User: The target is a lysozyme inhibitor LprI-like N-terminal domain-containing protein from Dickeya, and the binder is an antibody Fv.

Target sequence: MKVLVFFVLVLSFSSQANEIQSCYDKKVTAYIQSCMELLSHKEAEKYNIIYHDFIKNIHRDDLANYDDFIASIDEAKVFWEKYSVSECKAEGLLNIKDSPAYSIAYNECMVKAYKERVAFYKKYPF

Starting design: VH: QVELVQSGAEVKKPGESLKISCKGSGYNIQYLDIGWVRQAPGKGLEWMGIISLVTGLTRYSPSFQGQVTISADKSISTAYLQWSSLKASDTAMYYCATPKTNQFGLKYWGQGTLVTVSS VL: DIALTQPASVSGSPGQSITISCTGTSSAIGGYNDVSWYQQHPGKAPKLMIYDDDDRPSGVSNRFSGSKSGNTASLTISGLQAEDEADYYCSSVNVKDRRYVFGGGTKLTVL

How does this design sit on the target?

Expert: Every structure and outcome here is computed rather than measured. Numbering runs sequentially along each chain.

The heavy chain lies against the target's helices. Heavy-chain Y31, V54 and T55 cover the patch around target H52 and I55, heavy-chain R59 pairs with target D74, and CDR-H3 reaches target Y47, V78, V85 and Y114. Light-chain aspartates form salt bridges with target K82, K89 and K97, while CDR-L3 rests on target V78, F79 and K82.

User: The first round pairs heavy-chain N28D and N102R. N28 grazes target E45, while N102 contacts target E81, V85 and Y114, hydrogen bonding to the tyrosine. Could the pair cost the binder some grip?

Expert: Yes, the predicted grip loosens sharply, and no reliable pose emerges. Arginine may be too long for that site, though either mutation could be responsible. The starting design remains the parent, the one each new round builds on.

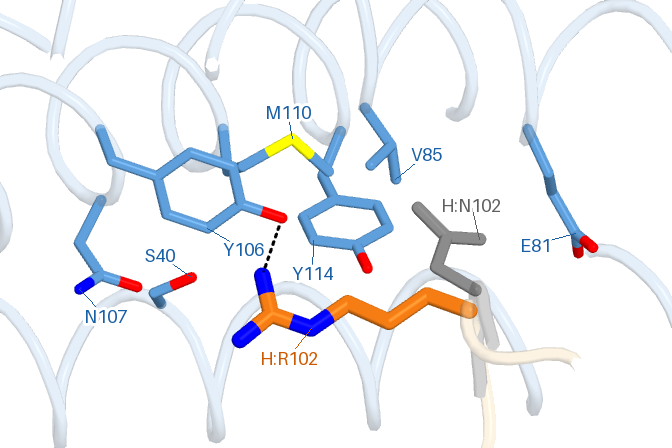
Heavy-chain N102R is shown near target E81, V85, M110 and Y114, with the old side chain gray, the new one orange and target residues blue. These views use one predicted model apiece and draw its polar contacts as dashes; the text counts only contacts that most of the models share.

User: Light-chain D54 forms a salt bridge with target K97. Does D54N reduce affinity?

Expert: No, predicted affinity seems steady, and the parent stays. The asparagine only brushes target K97. That bridge is probably dispensable because light-chain D55 also pairs with the same lysine.

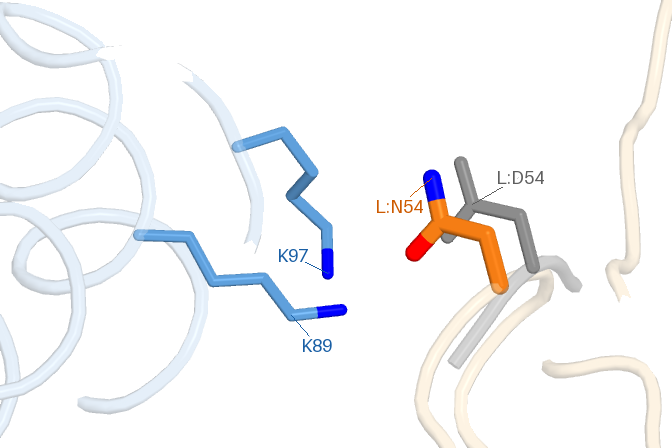
Light-chain D54N is shown with target K89 and K97.

User: Light-chain R56 forms a salt bridge with target D98. Is the R56F variant worse at binding than the parent?

Expert: Yes, it is predicted to be far worse and is dropped. It cannot be placed reliably, plausibly because an uncharged ring cannot replace arginine's attraction to a carboxylate.

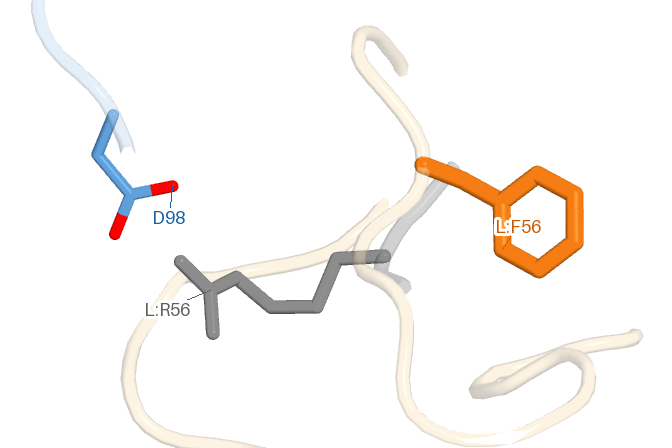
Light-chain R56F is shown with target D98.

User: Could light-chain R56Y, replacing that same partner of target D98, cost some grip?

Expert: Yes, the modelled grip loosens, so arginine stays. The tyrosine hardly reaches target D98, and a new contact between light-chain V95 and target V78 does not compensate. Both aromatic replacements remove the positive charge, which suggests it matters in this parent.

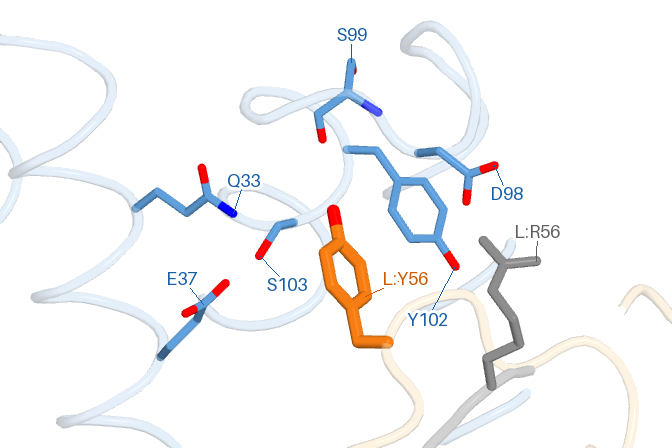
Light-chain R56Y is shown near target D98, S99 and Y102, with the old binder laid onto the new pose.

User: Next come heavy-chain N102R and light-chain D34W, D52Q and V95Y. N102 meets target E81, V85 and Y114, the aspartates pair with target K82 and K89, and V95 touches target F79 and K82. Does this set reduce affinity?

Expert: Yes, predicted affinity falls steeply, and the set is discarded. No dependable pose forms. Removing salt bridges while adding bulk is a likely cause, but no single mutation can be blamed.

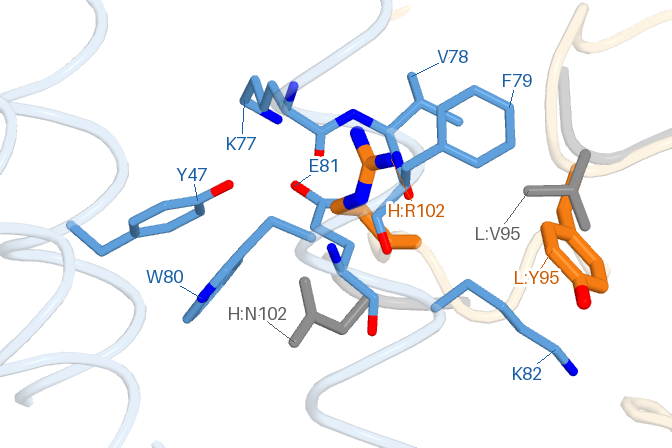
Heavy-chain N102R and light-chain V95Y are overlaid on the parent's pose near target V78, F79, E81 and K82.

User: Heavy-chain N102V gives up the asparagine's hydrogen bond to target Y114. Is this variant worse at binding than the parent?

Expert: No, it is predicted to be better and becomes the parent. Valine keeps the contacts with target E81, V85 and Y114 and adds target M110. Much of this site is nonpolar, so a compact hydrophobic side chain probably suits it better than an amide, which must shed water to be buried.

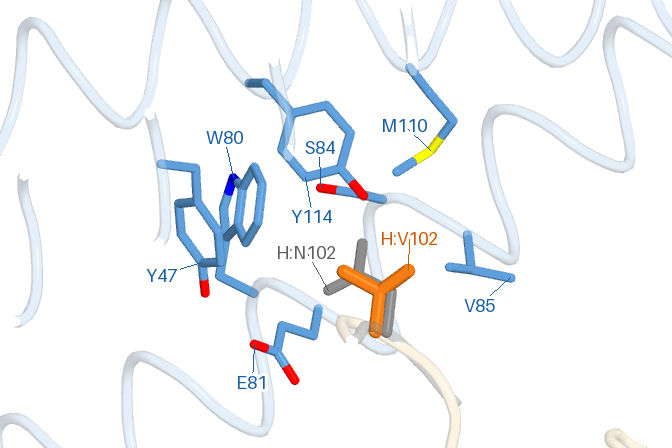
Heavy-chain N102V is shown among target E81, V85, M110 and Y114.

User: Now take heavy-chain Y27A and L57V. In this parent Y27 has no lasting target contact, while L57 lies against target I70 and D74. Could they cost some grip?

Expert: No, the predicted grip tightens, and both carry forward. Valine touches target D74 but no longer I70, and the alanine makes no stable contact. The contacts do not explain the gain, and neither mutation is tested alone.

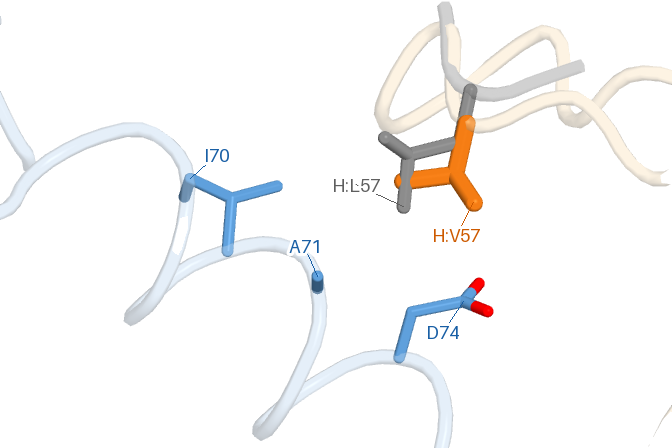
Heavy-chain L57V is shown with target I70, A71 and D74.

User: Heavy-chain S52 just skims target D74. Does S52I reduce affinity?

Expert: Yes, computed affinity drops greatly, so serine stays. The variant finds no convincing pose, perhaps because there is too little room for a larger, branched side chain.

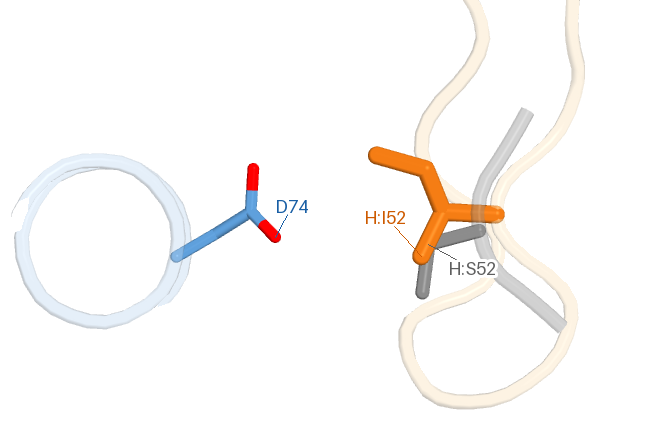
Heavy-chain S52I is shown with target D74.

User: Heavy-chain K100 makes no persistent target contact. Is the K100P variant worse at binding than the parent?

Expert: No, it is predicted to be better and takes over as parent. Proline makes no lasting contact either, and heavy-chain N28 loses its packing against target E45, so the contacts offer no explanation. Proline may stiffen CDR-H3 in a useful shape.

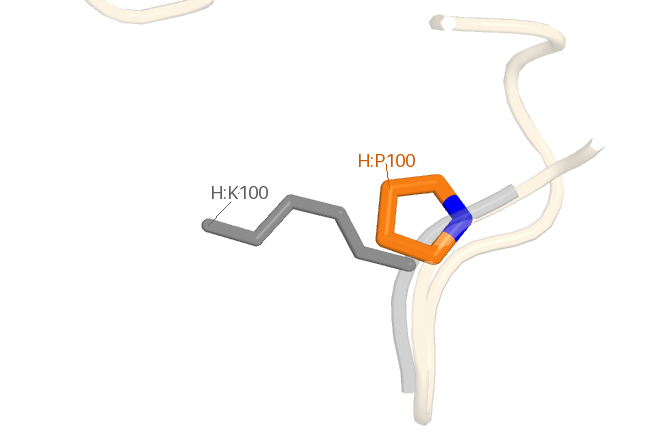
Heavy-chain K100P is shown, with no target residue close enough to draw.

User: Consider heavy-chain N28R, V54Q and V102N with light-chain D52Y. N28 grazes target E45, V54 meets target Y51, H52 and I55, V102 occupies the site by target M110, and D52 pairs with target K82 and K89. Could these cost some grip?

Expert: Yes, the predicted grip loosens drastically, and the parent stands. There is no trustworthy pose. Making nonpolar contacts polar and removing a negative charge could each contribute.

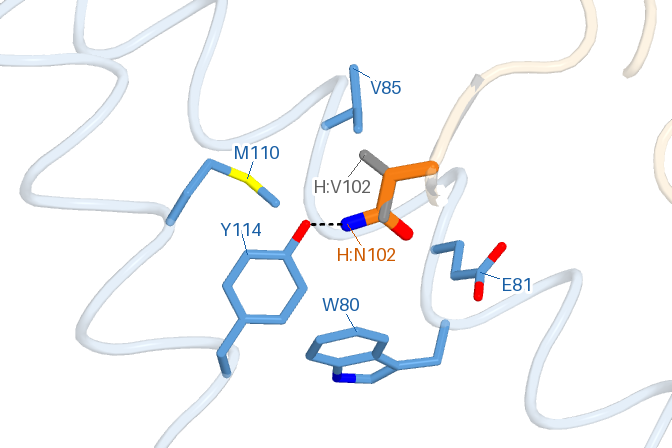
Heavy-chain V102N is shown among target E81, V85, M110 and Y114.

User: Does heavy-chain N28S, at the position grazing target E45, reduce affinity?

Expert: No, modelled affinity seems about the same, and the parent is kept. Serine lightly brushes target E45 and N48, suggesting that neither small polar residue contributes much here.

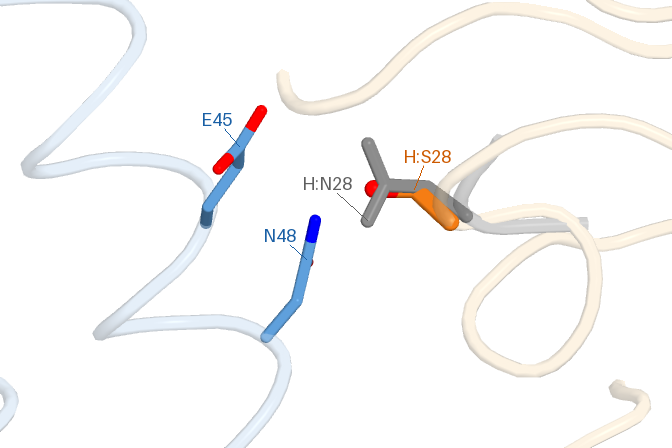
Heavy-chain N28S is shown with target E45 and N48.

User: This round combines heavy-chain G56L and T58I with light-chain K96Y and R98L. G56 and T58 have no stable target contact, while K96 touches target F79 and R98 touches target V78. Is the variant worse at binding?

Expert: No, it is predicted to be better, and all four join the parent. Light-chain Y96 lies against target F79 and light-chain L98 against target V78, plausibly matching these hydrophobic residues better than charged side chains do. Heavy-chain T55 gains contact with target D74, although light-chain D55 now sits near the like-charged target D98. The credit belongs to the set.

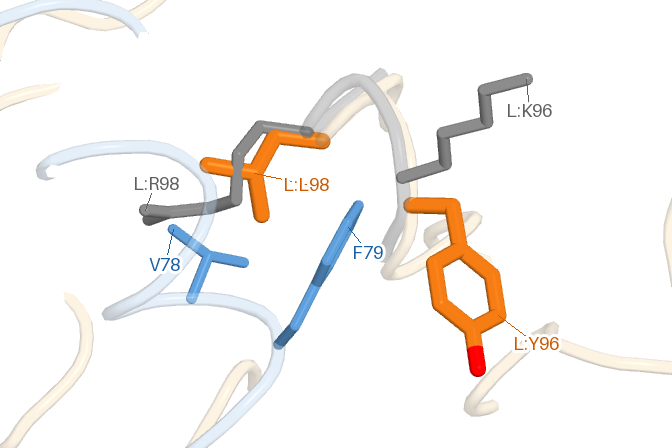
Light-chain K96Y and R98L are shown with target V78 and F79.

User: Heavy-chain S52 skims target D74, and heavy-chain V57 rests against it. Could S52T with V57T cost some grip?

Expert: Yes, the expected grip is far looser, and neither is kept. No reliable pose appears. Like isoleucine earlier, threonine branches close to the backbone and may crowd heavy-chain position 52, though V57T could also matter.

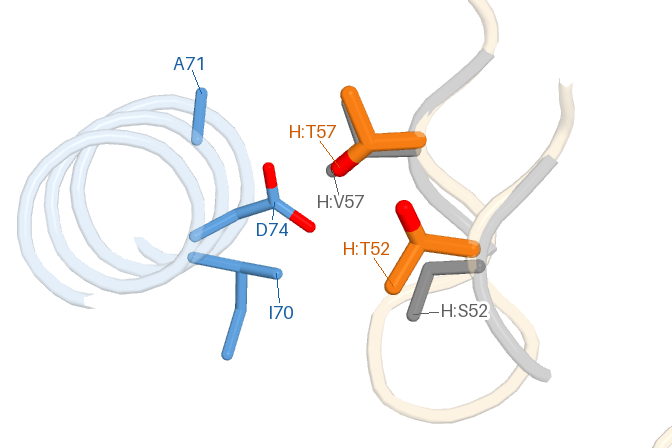
Heavy-chain S52T and V57T are overlaid on the parent's pose near target I70, A71 and D74.

User: Next are heavy-chain Y31L and V57Y with light-chain D54W and D55E. Y31 covers target N48, I49 and H52, and V57 meets target D74. Both aspartates pair with target K89, and D55 also with target K97. Do these reduce affinity?

Expert: Yes, predicted affinity decreases sharply, leaving the parent in place. Without a credible pose the cause is uncertain, but lost aromatic packing, added bulk and disturbed salt bridges are all candidates.

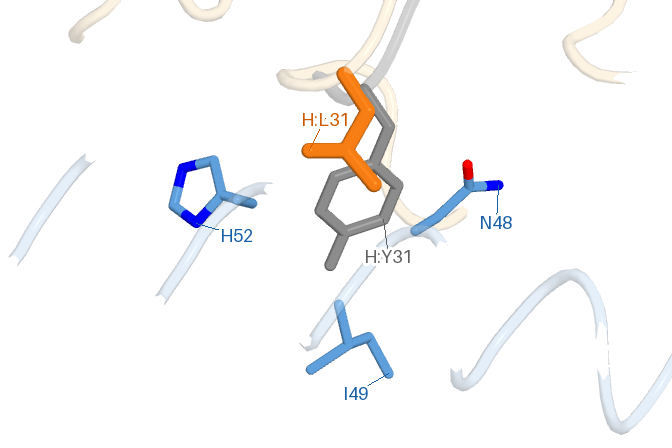
Heavy-chain Y31L is overlaid on the parent's pose near target N48, I49 and H52.

User: Take heavy-chain Y31I, V54I, T55R and R59K. Y31 and V54 flank target H52. T55 touches target I55 and I70 and hydrogen bonds to target D74, the salt-bridge partner of R59. Is this variant worse at binding?

Expert: Yes, it is computed to be much worse and is set aside. Its placement is unresolved. The mutations may upset both the fit around target H52 and the polar bonds to target D74.

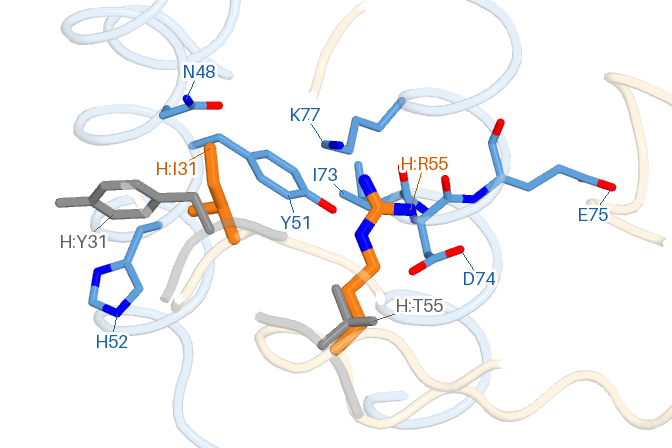
Heavy-chain T55R and Y31I are overlaid on the parent's pose near target N48, Y51, H52 and D74.

User: Heavy-chain Y31K, V54Y, T55N and V57Y also replace residues that contact target H52 or D74. Could they cost some grip?

Expert: Yes, the modelled grip weakens greatly, so the parent remains. No pose is dependable. Tyrosines may not fit where valines sit, and lysine lacks the flat face of heavy-chain Y31, but these effects cannot be separated.

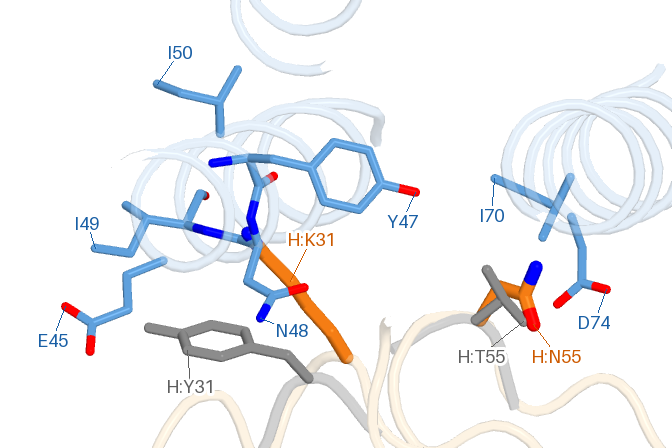
Heavy-chain Y31K and T55N are overlaid on the parent's pose near target N48, I49, I70 and D74.

User: Now come heavy-chain N28Y, V54A and T55N with light-chain D52I. N28 brushes target E45 and N48, V54 and T55 together span target Y51, H52, I55, I70 and D74, and D52 pairs with target K82 and K89. Do they reduce affinity?

Expert: Yes, predicted affinity falls a long way, and none is adopted. The variant has no settled pose. Reduced packing from alanine and the missing salt bridges are plausible contributors.

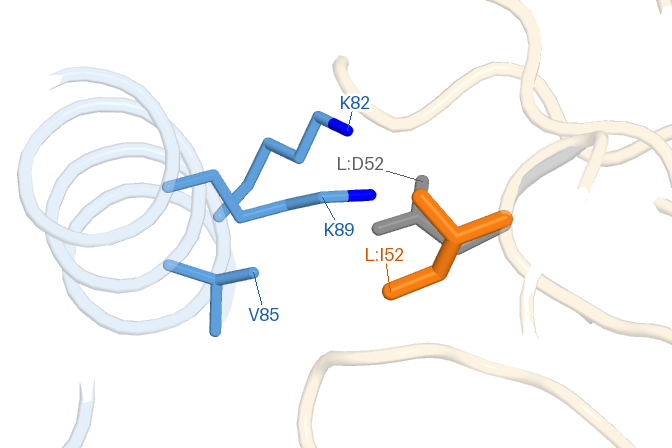
Light-chain D52I is overlaid on the parent's pose near target K82, V85 and K89.

User: Which design comes out best overall?

Expert: It is the one carrying heavy-chain Y27A, G56L, L57V, T58I, K100P and N102V with light-chain K96Y and R98L. It is predicted to bind far better than the starting design, and its interface is modelled with confidence.

Final design: VH: QVELVQSGAEVKKPGESLKISCKGSGANIQYLDIGWVRQAPGKGLEWMGIISLVTLVIRYSPSFQGQVTISADKSISTAYLQWSSLKASDTAMYYCATPPTVQFGLKYWGQGTLVTVSS VL: DIALTQPASVSGSPGQSITISCTGTSSAIGGYNDVSWYQQHPGKAPKLMIYDDDDRPSGVSNRFSGSKSGNTASLTISGLQAEDEADYYCSSVNVYDLRYVFGGGTKLTVL

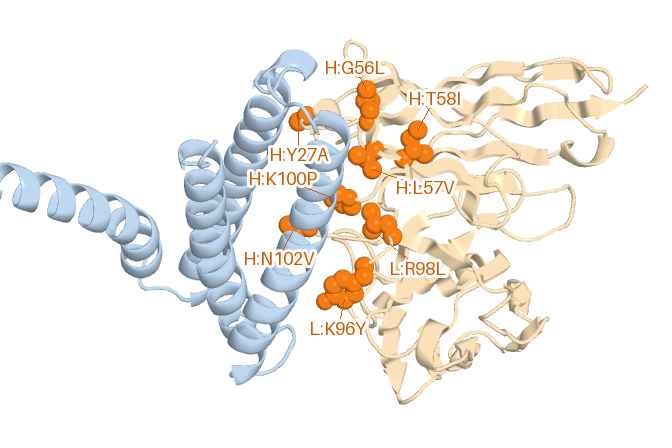
The final complex is shown with the target pale blue, the binder pale orange and side chains that differ from the start as orange spheres.

User: What does this target want from a binder?

Expert: The predictions favor well-fitted nonpolar side chains along its helices. The clearest case is a compact valine at heavy-chain 102, against target V85, M110 and Y114. Aromatic heavy-chain Y31 and small heavy-chain V54 cover the patch around target H52, while heavy-chain F104 and light-chain Y96 and L98 cover target V78 and F79. Proline is favored at heavy-chain 100, despite making no stable contact.

The favored designs also supply polar partners: heavy-chain T55 and R59 for target D74, heavy-chain T101 for target N48, and light-chain D34, D52 and D55 for target K82, K89 and K97. These are never mutated alone, so their individual worth is uncertain. Light-chain D54N and heavy-chain N28S appear tolerated.

The predictions argue against branched side chains at heavy-chain 52 and aromatic rings at light-chain 56, although the arginine's salt bridge there is absent from the final interface. They also disfavor the combinations that put arginine at heavy-chain 102, replace heavy-chain Y31 or V54, or remove the charge from light-chain D52.